The target is a DUF2158 domain-containing protein from Noviherbaspirillum.

Target sequence: MASVITHHSVRIVTLEPGDTVATQGLPGDIILEDIGRGWITHFIDEDGTVESYEDPFDTYNKALGSAKAAAEYQASGE

Starting nanobody, numbered sequentially along the chain: QVQLQESGGGLVQPGGSLRLSCAASGFTSSIFLYRWYRQAPGEEREFVAFIILEKGLANYADSVKGRFTISRDNGKNTLYLQMNSLKPEDTAVYFCVADTDFGEDSWGQGTQVTVSS

All structures and binding effects here are computed, and only experiments could confirm them.

## Design 1

If only gains in binding are worth keeping, does Glu54Tyr qualify? In the binder's CDR2, Glu54 forms a salt bridge with the target's Lys62 and lies near the like-charged Asp58.

It does not: predicted binding drops sharply, and no reliable pose emerges. A bulky, neutral ring may fit poorly between these charged residues. The starting nanobody remains the template, the best design so far.

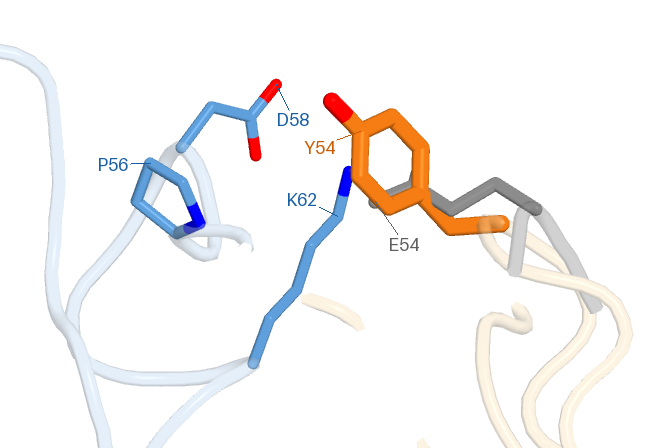
Glu54Tyr beside the target's Pro56, Asp58 and Lys62, with the old side chain gray, the new one orange and target residues blue. In every panel, a dashed line is a polar contact in that particular model; the description keeps to bonds found in a majority of the models.

## Design 2

Does Leu57Phe favour or disfavour binding? Leu57, in CDR2, rests against the target's Tyr53.

It does neither in the prediction, so the template stands. Phe57 makes no lasting contact with the target, which suggests that the leucine's packing contributes little here.

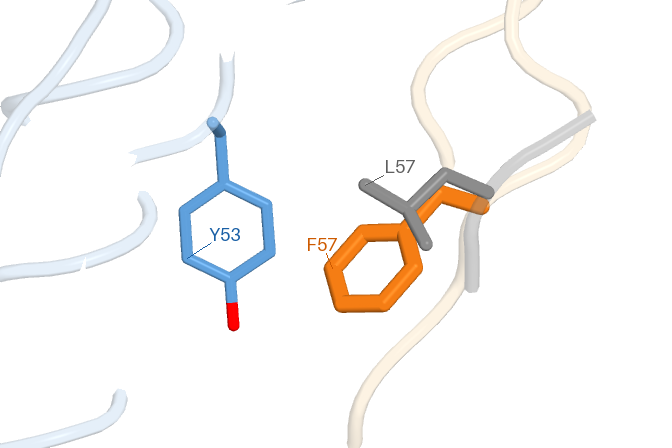
Leu57Phe near the target's Tyr53.

## Design 3

Does Ile52Thr do anything to binding? Ile52, in CDR2, packs against the target's Phe57.

Yes, it greatly weakens predicted binding, and the complex cannot be modelled with confidence. Threonine keeps the branched shape but is smaller and polar, probably a poor partner for an aromatic ring.

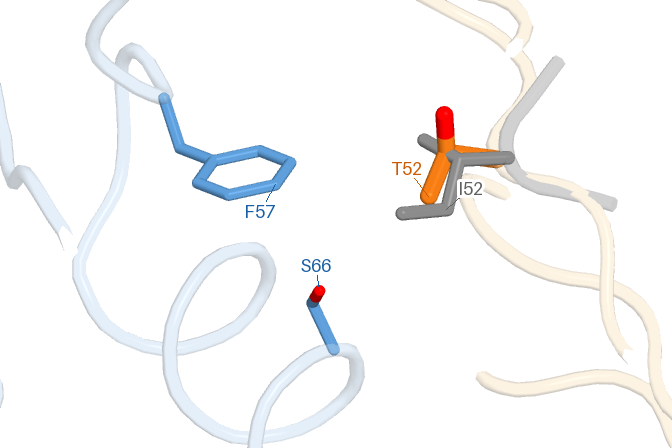
Ile52Thr with the target's Phe57 and Ser66.

## Design 4

Is binding enhanced by Asp101Asn? Asp101, in CDR3, lies against the target's Lys62 and hydrogen-bonds to Asn61 through its backbone.

No, predicted binding is greatly diminished, with no dependable pose. Asparagine is nearly the same size, so the likely cause is the loss of negative charge near the lysine.

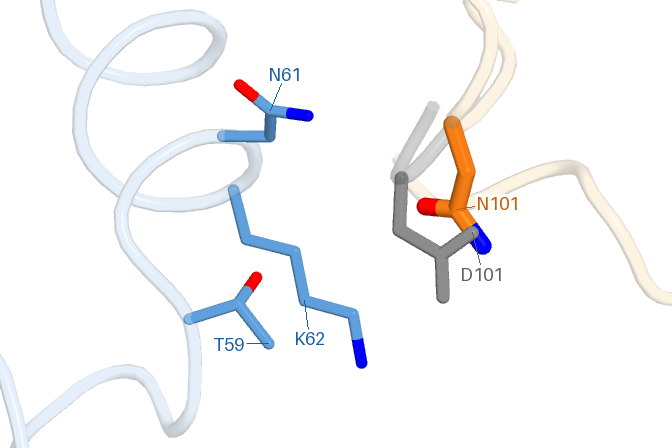
Asp101Asn with the target's Thr59, Asn61 and Lys62.

## Design 5

What is the net effect of Glu54Asp, Lys55Arg and Phe102Tyr? Glu54 pairs with the target's Lys62. Lys55, in CDR2, forms a salt bridge with the target's Asp55, hydrogen-bonds to the backbone of Asp55 and Pro56, and touches Phe57. Phe102, in CDR3, only grazes the target's Asn61.

The model gives a net loss and an uncertain pose. All three replacements are conservative, and this design cannot tell which is responsible.

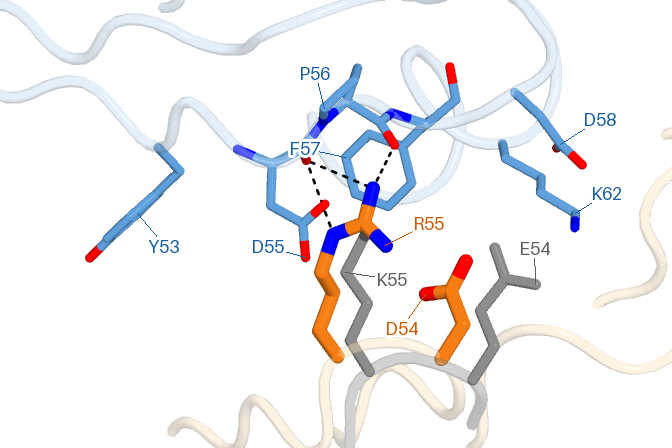
Lys55Arg and Glu54Asp with the target's Tyr53, Asp55, Pro56, Phe57, Asp58 and Lys62.

## Design 6

Is binding gained or reduced with Phe50Ile? Phe50, in CDR2, covers Ala69 on the target's helix.

It is heavily reduced in the prediction, and no convincing pose is found. Alanine leaves a shallow surface that a broad ring probably covers better than a shorter, branched side chain.

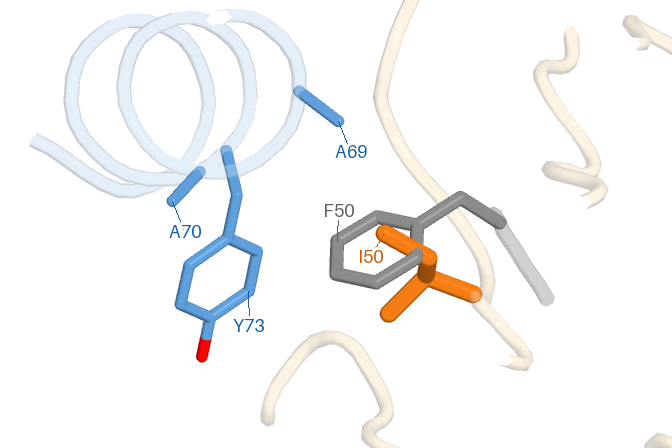
Phe50Ile facing the target's Ala69, Ala70 and Tyr73.

## Design 7

Do Phe32His, Arg35Phe and Phe50Gly together count as an improvement? In CDR1, Phe32 sits against the target's Lys62 and Gly65, and Arg35 forms a salt bridge with Glu72. Phe50 covers the target's Ala69.

They do not: predicted binding falls steeply, and the pose is unresolved. Two hydrophobic contacts and a charge pair are disturbed at once, so no single replacement can be blamed.

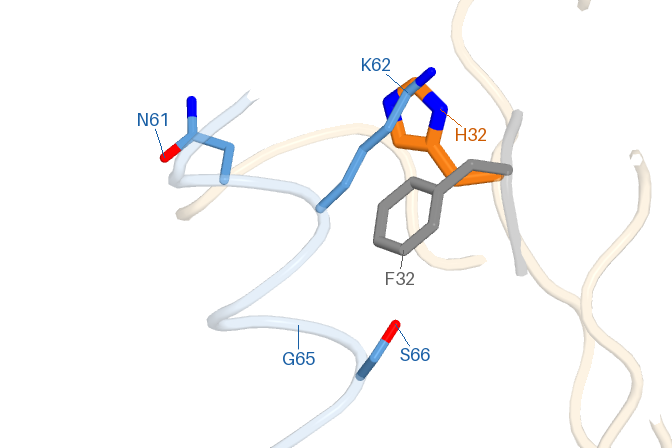
Phe32His, laid onto the template's pose, with the target's Asn61, Lys62, Gly65 and Ser66.

## Design 8

Does Phe32Gly alone help or hinder binding? The phenylalanine ring lies across the target's Lys62 and Gly65.

It is predicted to hinder binding severely, leaving no trustworthy pose. Glycine has no side chain to cover that stretch of helix, and it may also loosen CDR1.

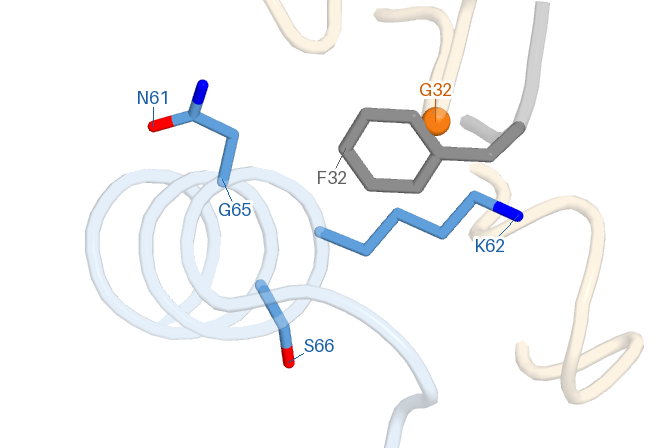
Phe32Gly with the target's Asn61, Lys62, Gly65 and Ser66.

## Design 9

Does Ile52Asn make any difference? Ile52 meets the ring of the target's Phe57.

Yes, computed binding is far weaker, and the binder cannot be placed reliably. Both threonine and asparagine fare badly here, which points to a need for a nonpolar side chain.

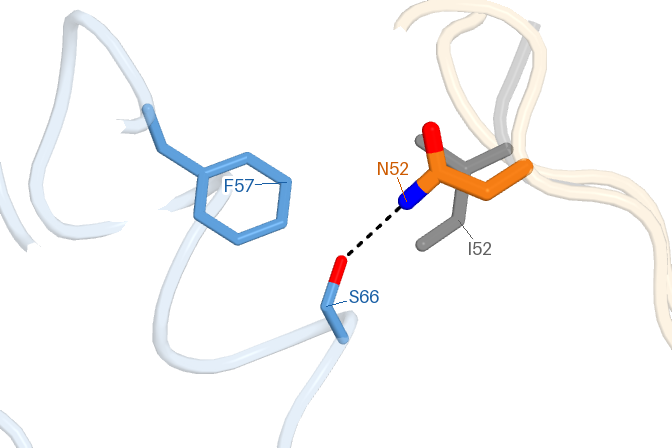
Ile52Asn with the target's Phe57 and Ser66.

## Design 10

Does Leu57Pro enhance binding? Leu57 leans on the target's Tyr53.

Yes, predicted binding is enhanced, and this becomes the template. Pro57 has no steady contact of its own, but Phe50 now also reaches the target's Ala70 and Tyr73, and Ile52 reaches Ser66. Proline may reshape CDR2 so that these neighbours pack better. Glu54 loses both its closeness to the target's Asp58 and its salt bridge with Lys62, so that bridge appears dispensable.

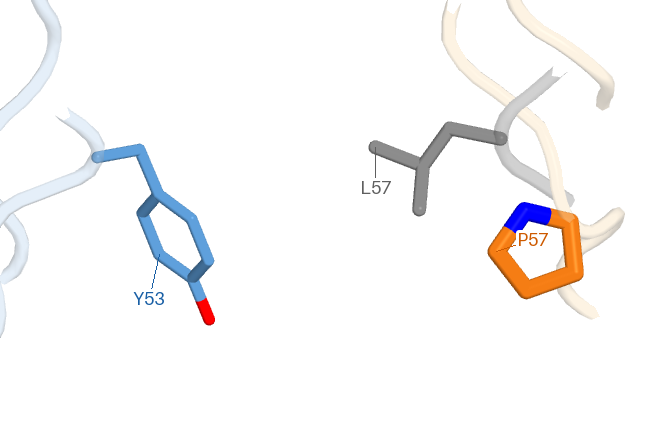
Leu57Pro near the target's Tyr53.

## Design 11

What is the net effect of Phe50Leu? In this template, Phe50 spans the target's Ala69, Ala70 and Tyr73.

A large net loss is predicted, without a dependable pose. As with isoleucine, being hydrophobic is not enough, and the flat ring seems to matter.

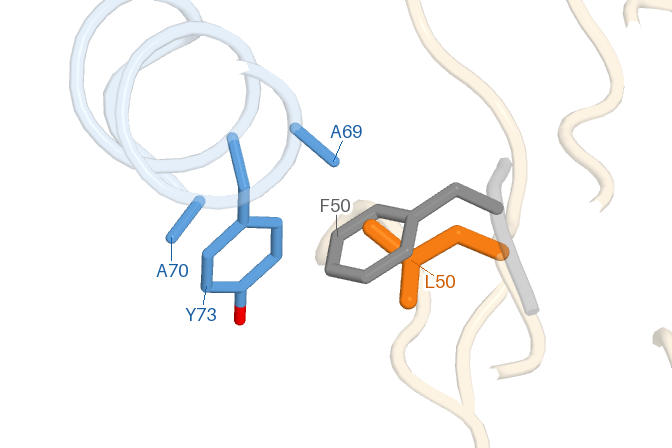
Phe50Leu facing the target's Ala69, Ala70 and Tyr73.

## Design 12

Is binding gained or reduced with Arg35Thr, Phe50Tyr and Asp101Asn? Arg35 pairs with the target's Glu72, Phe50 covers Ala69, Ala70 and Tyr73, and Asp101 contacts Asn61 and Lys62.

Predicted binding is much reduced, and the pose is uncertain. Asp101Asn was very damaging alone and could account for this, so little can be concluded about the other two.

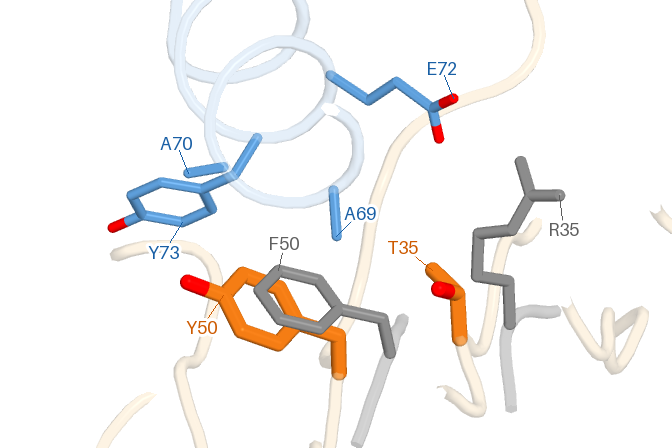
Phe50Tyr and Arg35Thr with the target's Ala69, Ala70, Glu72 and Tyr73.

## Design 13

If a replacement must improve binding to be kept, does Phe102Asp qualify? Phe102 only brushes the target's Asn61.

It qualifies: predicted binding rises, and this is the new template. Asp102 still scarcely meets Asn61. Elsewhere, Ile52 gains contact with the target's Tyr53, while Lys55 loses its salt bridge with Asp55. The contacts do not clearly explain the gain, though a polar residue may suit this peripheral position.

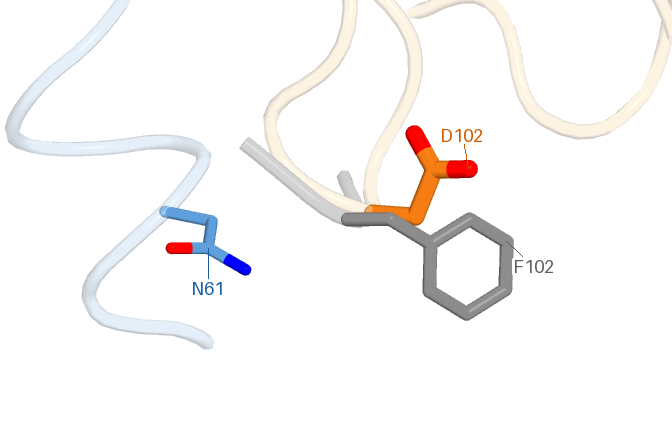
Phe102Asp near the target's Asn61.

## Design 14

Do Phe50Leu, Asp99Gly and Asp101Leu favour or disfavour binding? Phe50 covers the target's Ala69, Ala70 and Tyr73, and Asp101 touches Lys62. Asp99, in CDR3, has no consistent target contact.

They strongly disfavour it in the model, which finds no credible pose. Phe50Leu was already costly alone, and removing the charge at 101 may add to the harm. The effect of Asp99Gly cannot be separated.

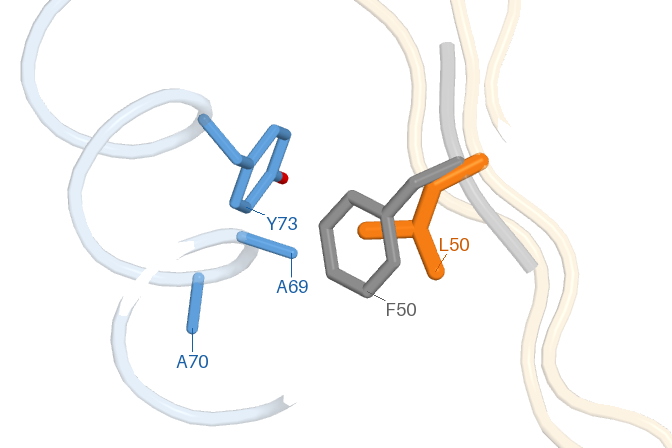
Phe50Leu, laid onto the template's pose, with the target's Ala69, Ala70 and Tyr73.

## Design 15

Do Phe32Asp, Phe50Leu and Ile52Arg change binding at all? Phe32 touches the target's Lys62, Phe50 covers Ala69, Ala70 and Tyr73, and Ile52 nestles against Tyr53, Phe57 and Ser66.

Yes, they greatly weaken predicted binding, and no clear pose remains. Two hydrophobic contact residues become charged, which is probably unhelpful, but Phe50Leu alone might suffice.

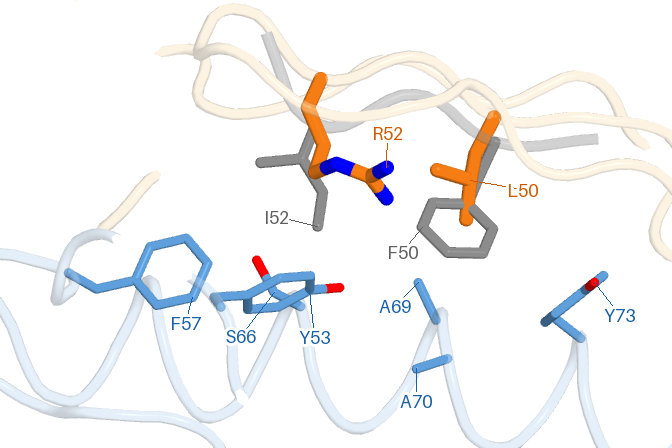
Ile52Arg and Phe50Leu, laid onto the template's pose, with the target's Tyr53, Phe57, Ser66, Ala69, Ala70 and Tyr73.

## Design 16

Is binding enhanced by Phe32Tyr, Glu54Asp and Lys55Arg? Phe32 touches the target's Lys62, with which Glu54 again forms a salt bridge in this template. Lys55 lies against the target's Tyr53 and Phe57 and hydrogen-bonds to the backbone of Asp55.

No, predicted binding is essentially unaltered, and the template stays. Tyr32 keeps the Lys62 contact and adds a hydrogen bond to the backbone of the target's Asn61. Arg55 bonds to the backbone of the target's Asp55 and Pro56 and packs against Asp55 and Phe57. The shorter Asp54 makes no stable contact, and Ile52 loses the target's Tyr53. These gains and losses may cancel.

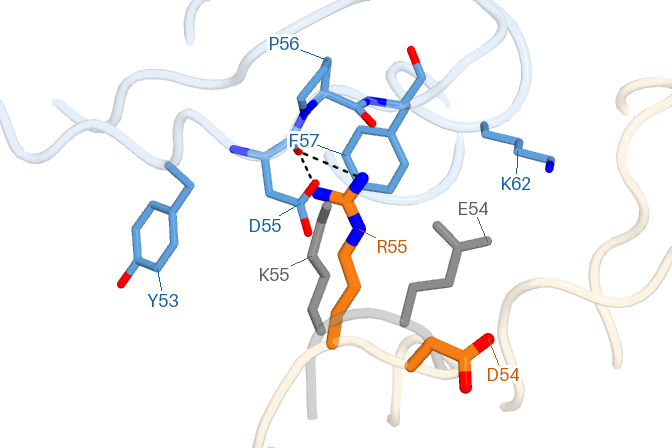
Lys55Arg and Glu54Asp with the target's Tyr53, Asp55, Pro56, Phe57 and Lys62.

## Design 17

What is the net effect of Asp102Gly? Asp102 makes only glancing contact with the target's Asn61.

A net loss is predicted, so Asp102 stays. Gly102 is just as marginal to the interface. Phe32 gains the target's Gly65, and Asp101 hydrogen-bonds to Thr59 but approaches the like-charged Asp58. The framework's Tyr37 stops packing against the target's Glu72. A more flexible CDR3 and this new repulsion could be responsible.

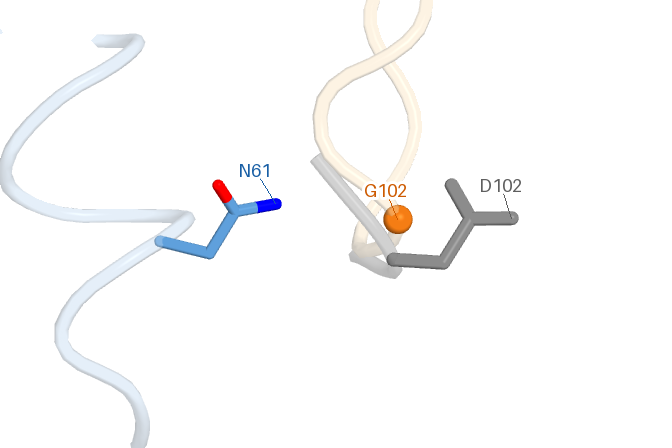
Asp102Gly near the target's Asn61.

## Design 18

Is binding gained or reduced with Asn59Tyr? Asn59, in CDR2, touches Tyr73 on the target's helix.

It is gained in the prediction, and Tyr59 joins the template. It touches the same Tyr73, probably offering that ring a broader surface. Phe32 regains the target's Gly65, and Lys55 recovers its salt bridge with Asp55 and its bond to the Pro56 backbone. Both Ile52 and Lys55 lose the target's Tyr53.

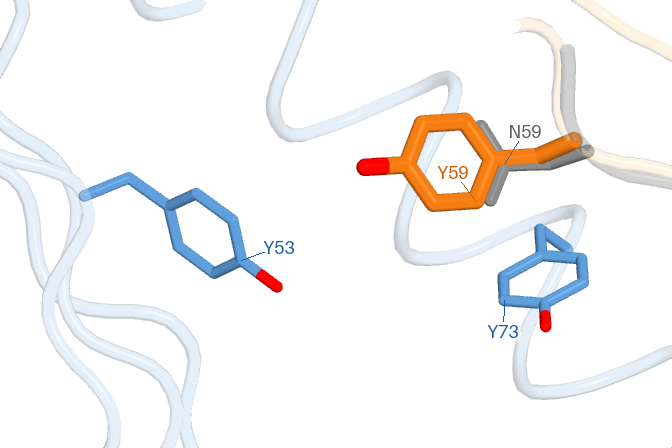
Asn59Tyr with the target's Tyr53 and Tyr73.

## Design 19

Do Lys55Phe, Pro57Leu and Asp101Glu together count as an improvement? Lys55 makes polar bonds to the target's Asp55 and Pro56 and touches Phe57, while Pro57 has no lasting contact. Asp101 lies against the target's Lys62 and hydrogen-bonds to Asn61 through its backbone.

They do: predicted binding goes up, and all three are kept. Phe55 packs against the target's Tyr53, Asp55, Pro56 and Phe57, and Leu57 returns to Tyr53. Glu101 keeps the aspartate's contacts and adds a salt bridge with the target's Lys62. Leu33 gains the target's Ser66, Arg35 gains Ala69, and Ile52 trades Ser66 for Tyr53. Aromatic packing on the loop and a longer reach to the lysine are both plausible reasons, but no replacement can be credited alone.

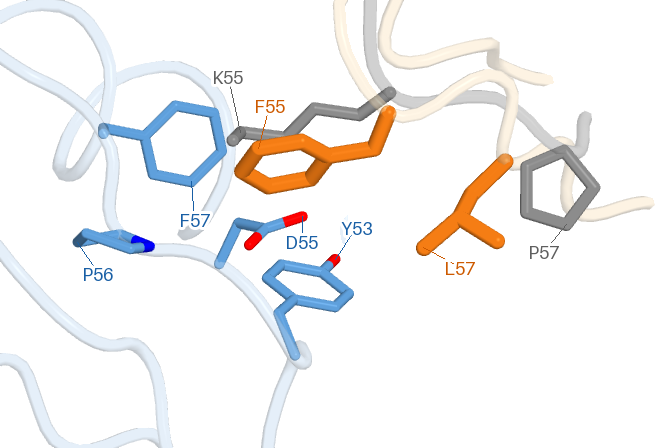
Lys55Phe and Pro57Leu with the target's Tyr53, Asp55, Pro56 and Phe57.

## What the target wants from a binder

Design 19 is the best overall, with a confidently modelled interface and far better predicted binding than the start. It carries Lys55Phe, Asn59Tyr, Asp101Glu and Phe102Asp, with position 57 back to leucine.

Final sequence: QVQLQESGGGLVQPGGSLRLSCAASGFTSSIFLYRWYRQAPGEEREFVAFIILEFGLAYYADSVKGRFTISRDNGKNTLYLQMNSLKPEDTAVYFCVADTEDGEDSWGQGTQVTVSS

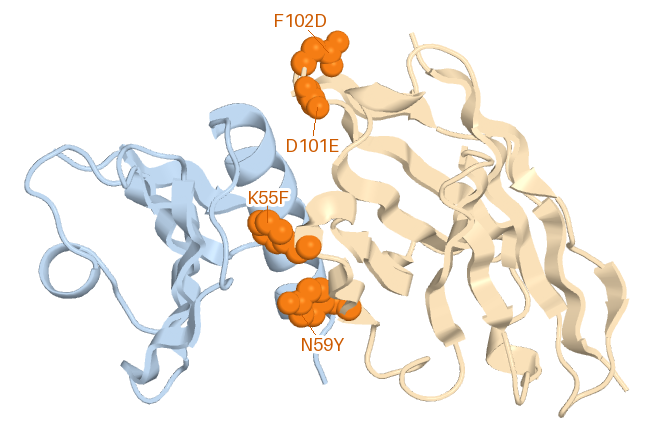
The final complex, with the target pale blue, the binder pale orange and side chains that differ from the start as orange spheres.

Along the target's helix, the predictions favour aromatic cover: phenylalanine at binder position 50 over Ala69, Ala70 and Tyr73, tyrosine at 59 against Tyr73, and a large ring at 32 beside Lys62. On the target's loop from Tyr53 to Phe57, they favour nonpolar packing from Ile52, joined in the best design by Phe55 and Leu57.

They also favour an acidic residue at binder position 101, near the target's Lys62, and aspartate over phenylalanine or glycine at 102. The binder's Arg35 and Tyr37 engage the target's Glu72, while Leu33 and Phe47 pack along the helix. None of these four was replaced alone, so the case for keeping them rests on their modelled contacts.

The predictions argue against aliphatic side chains at binder position 50, polar ones at 52, glycine at 32, tyrosine at 54 and loss of the negative charge at 101.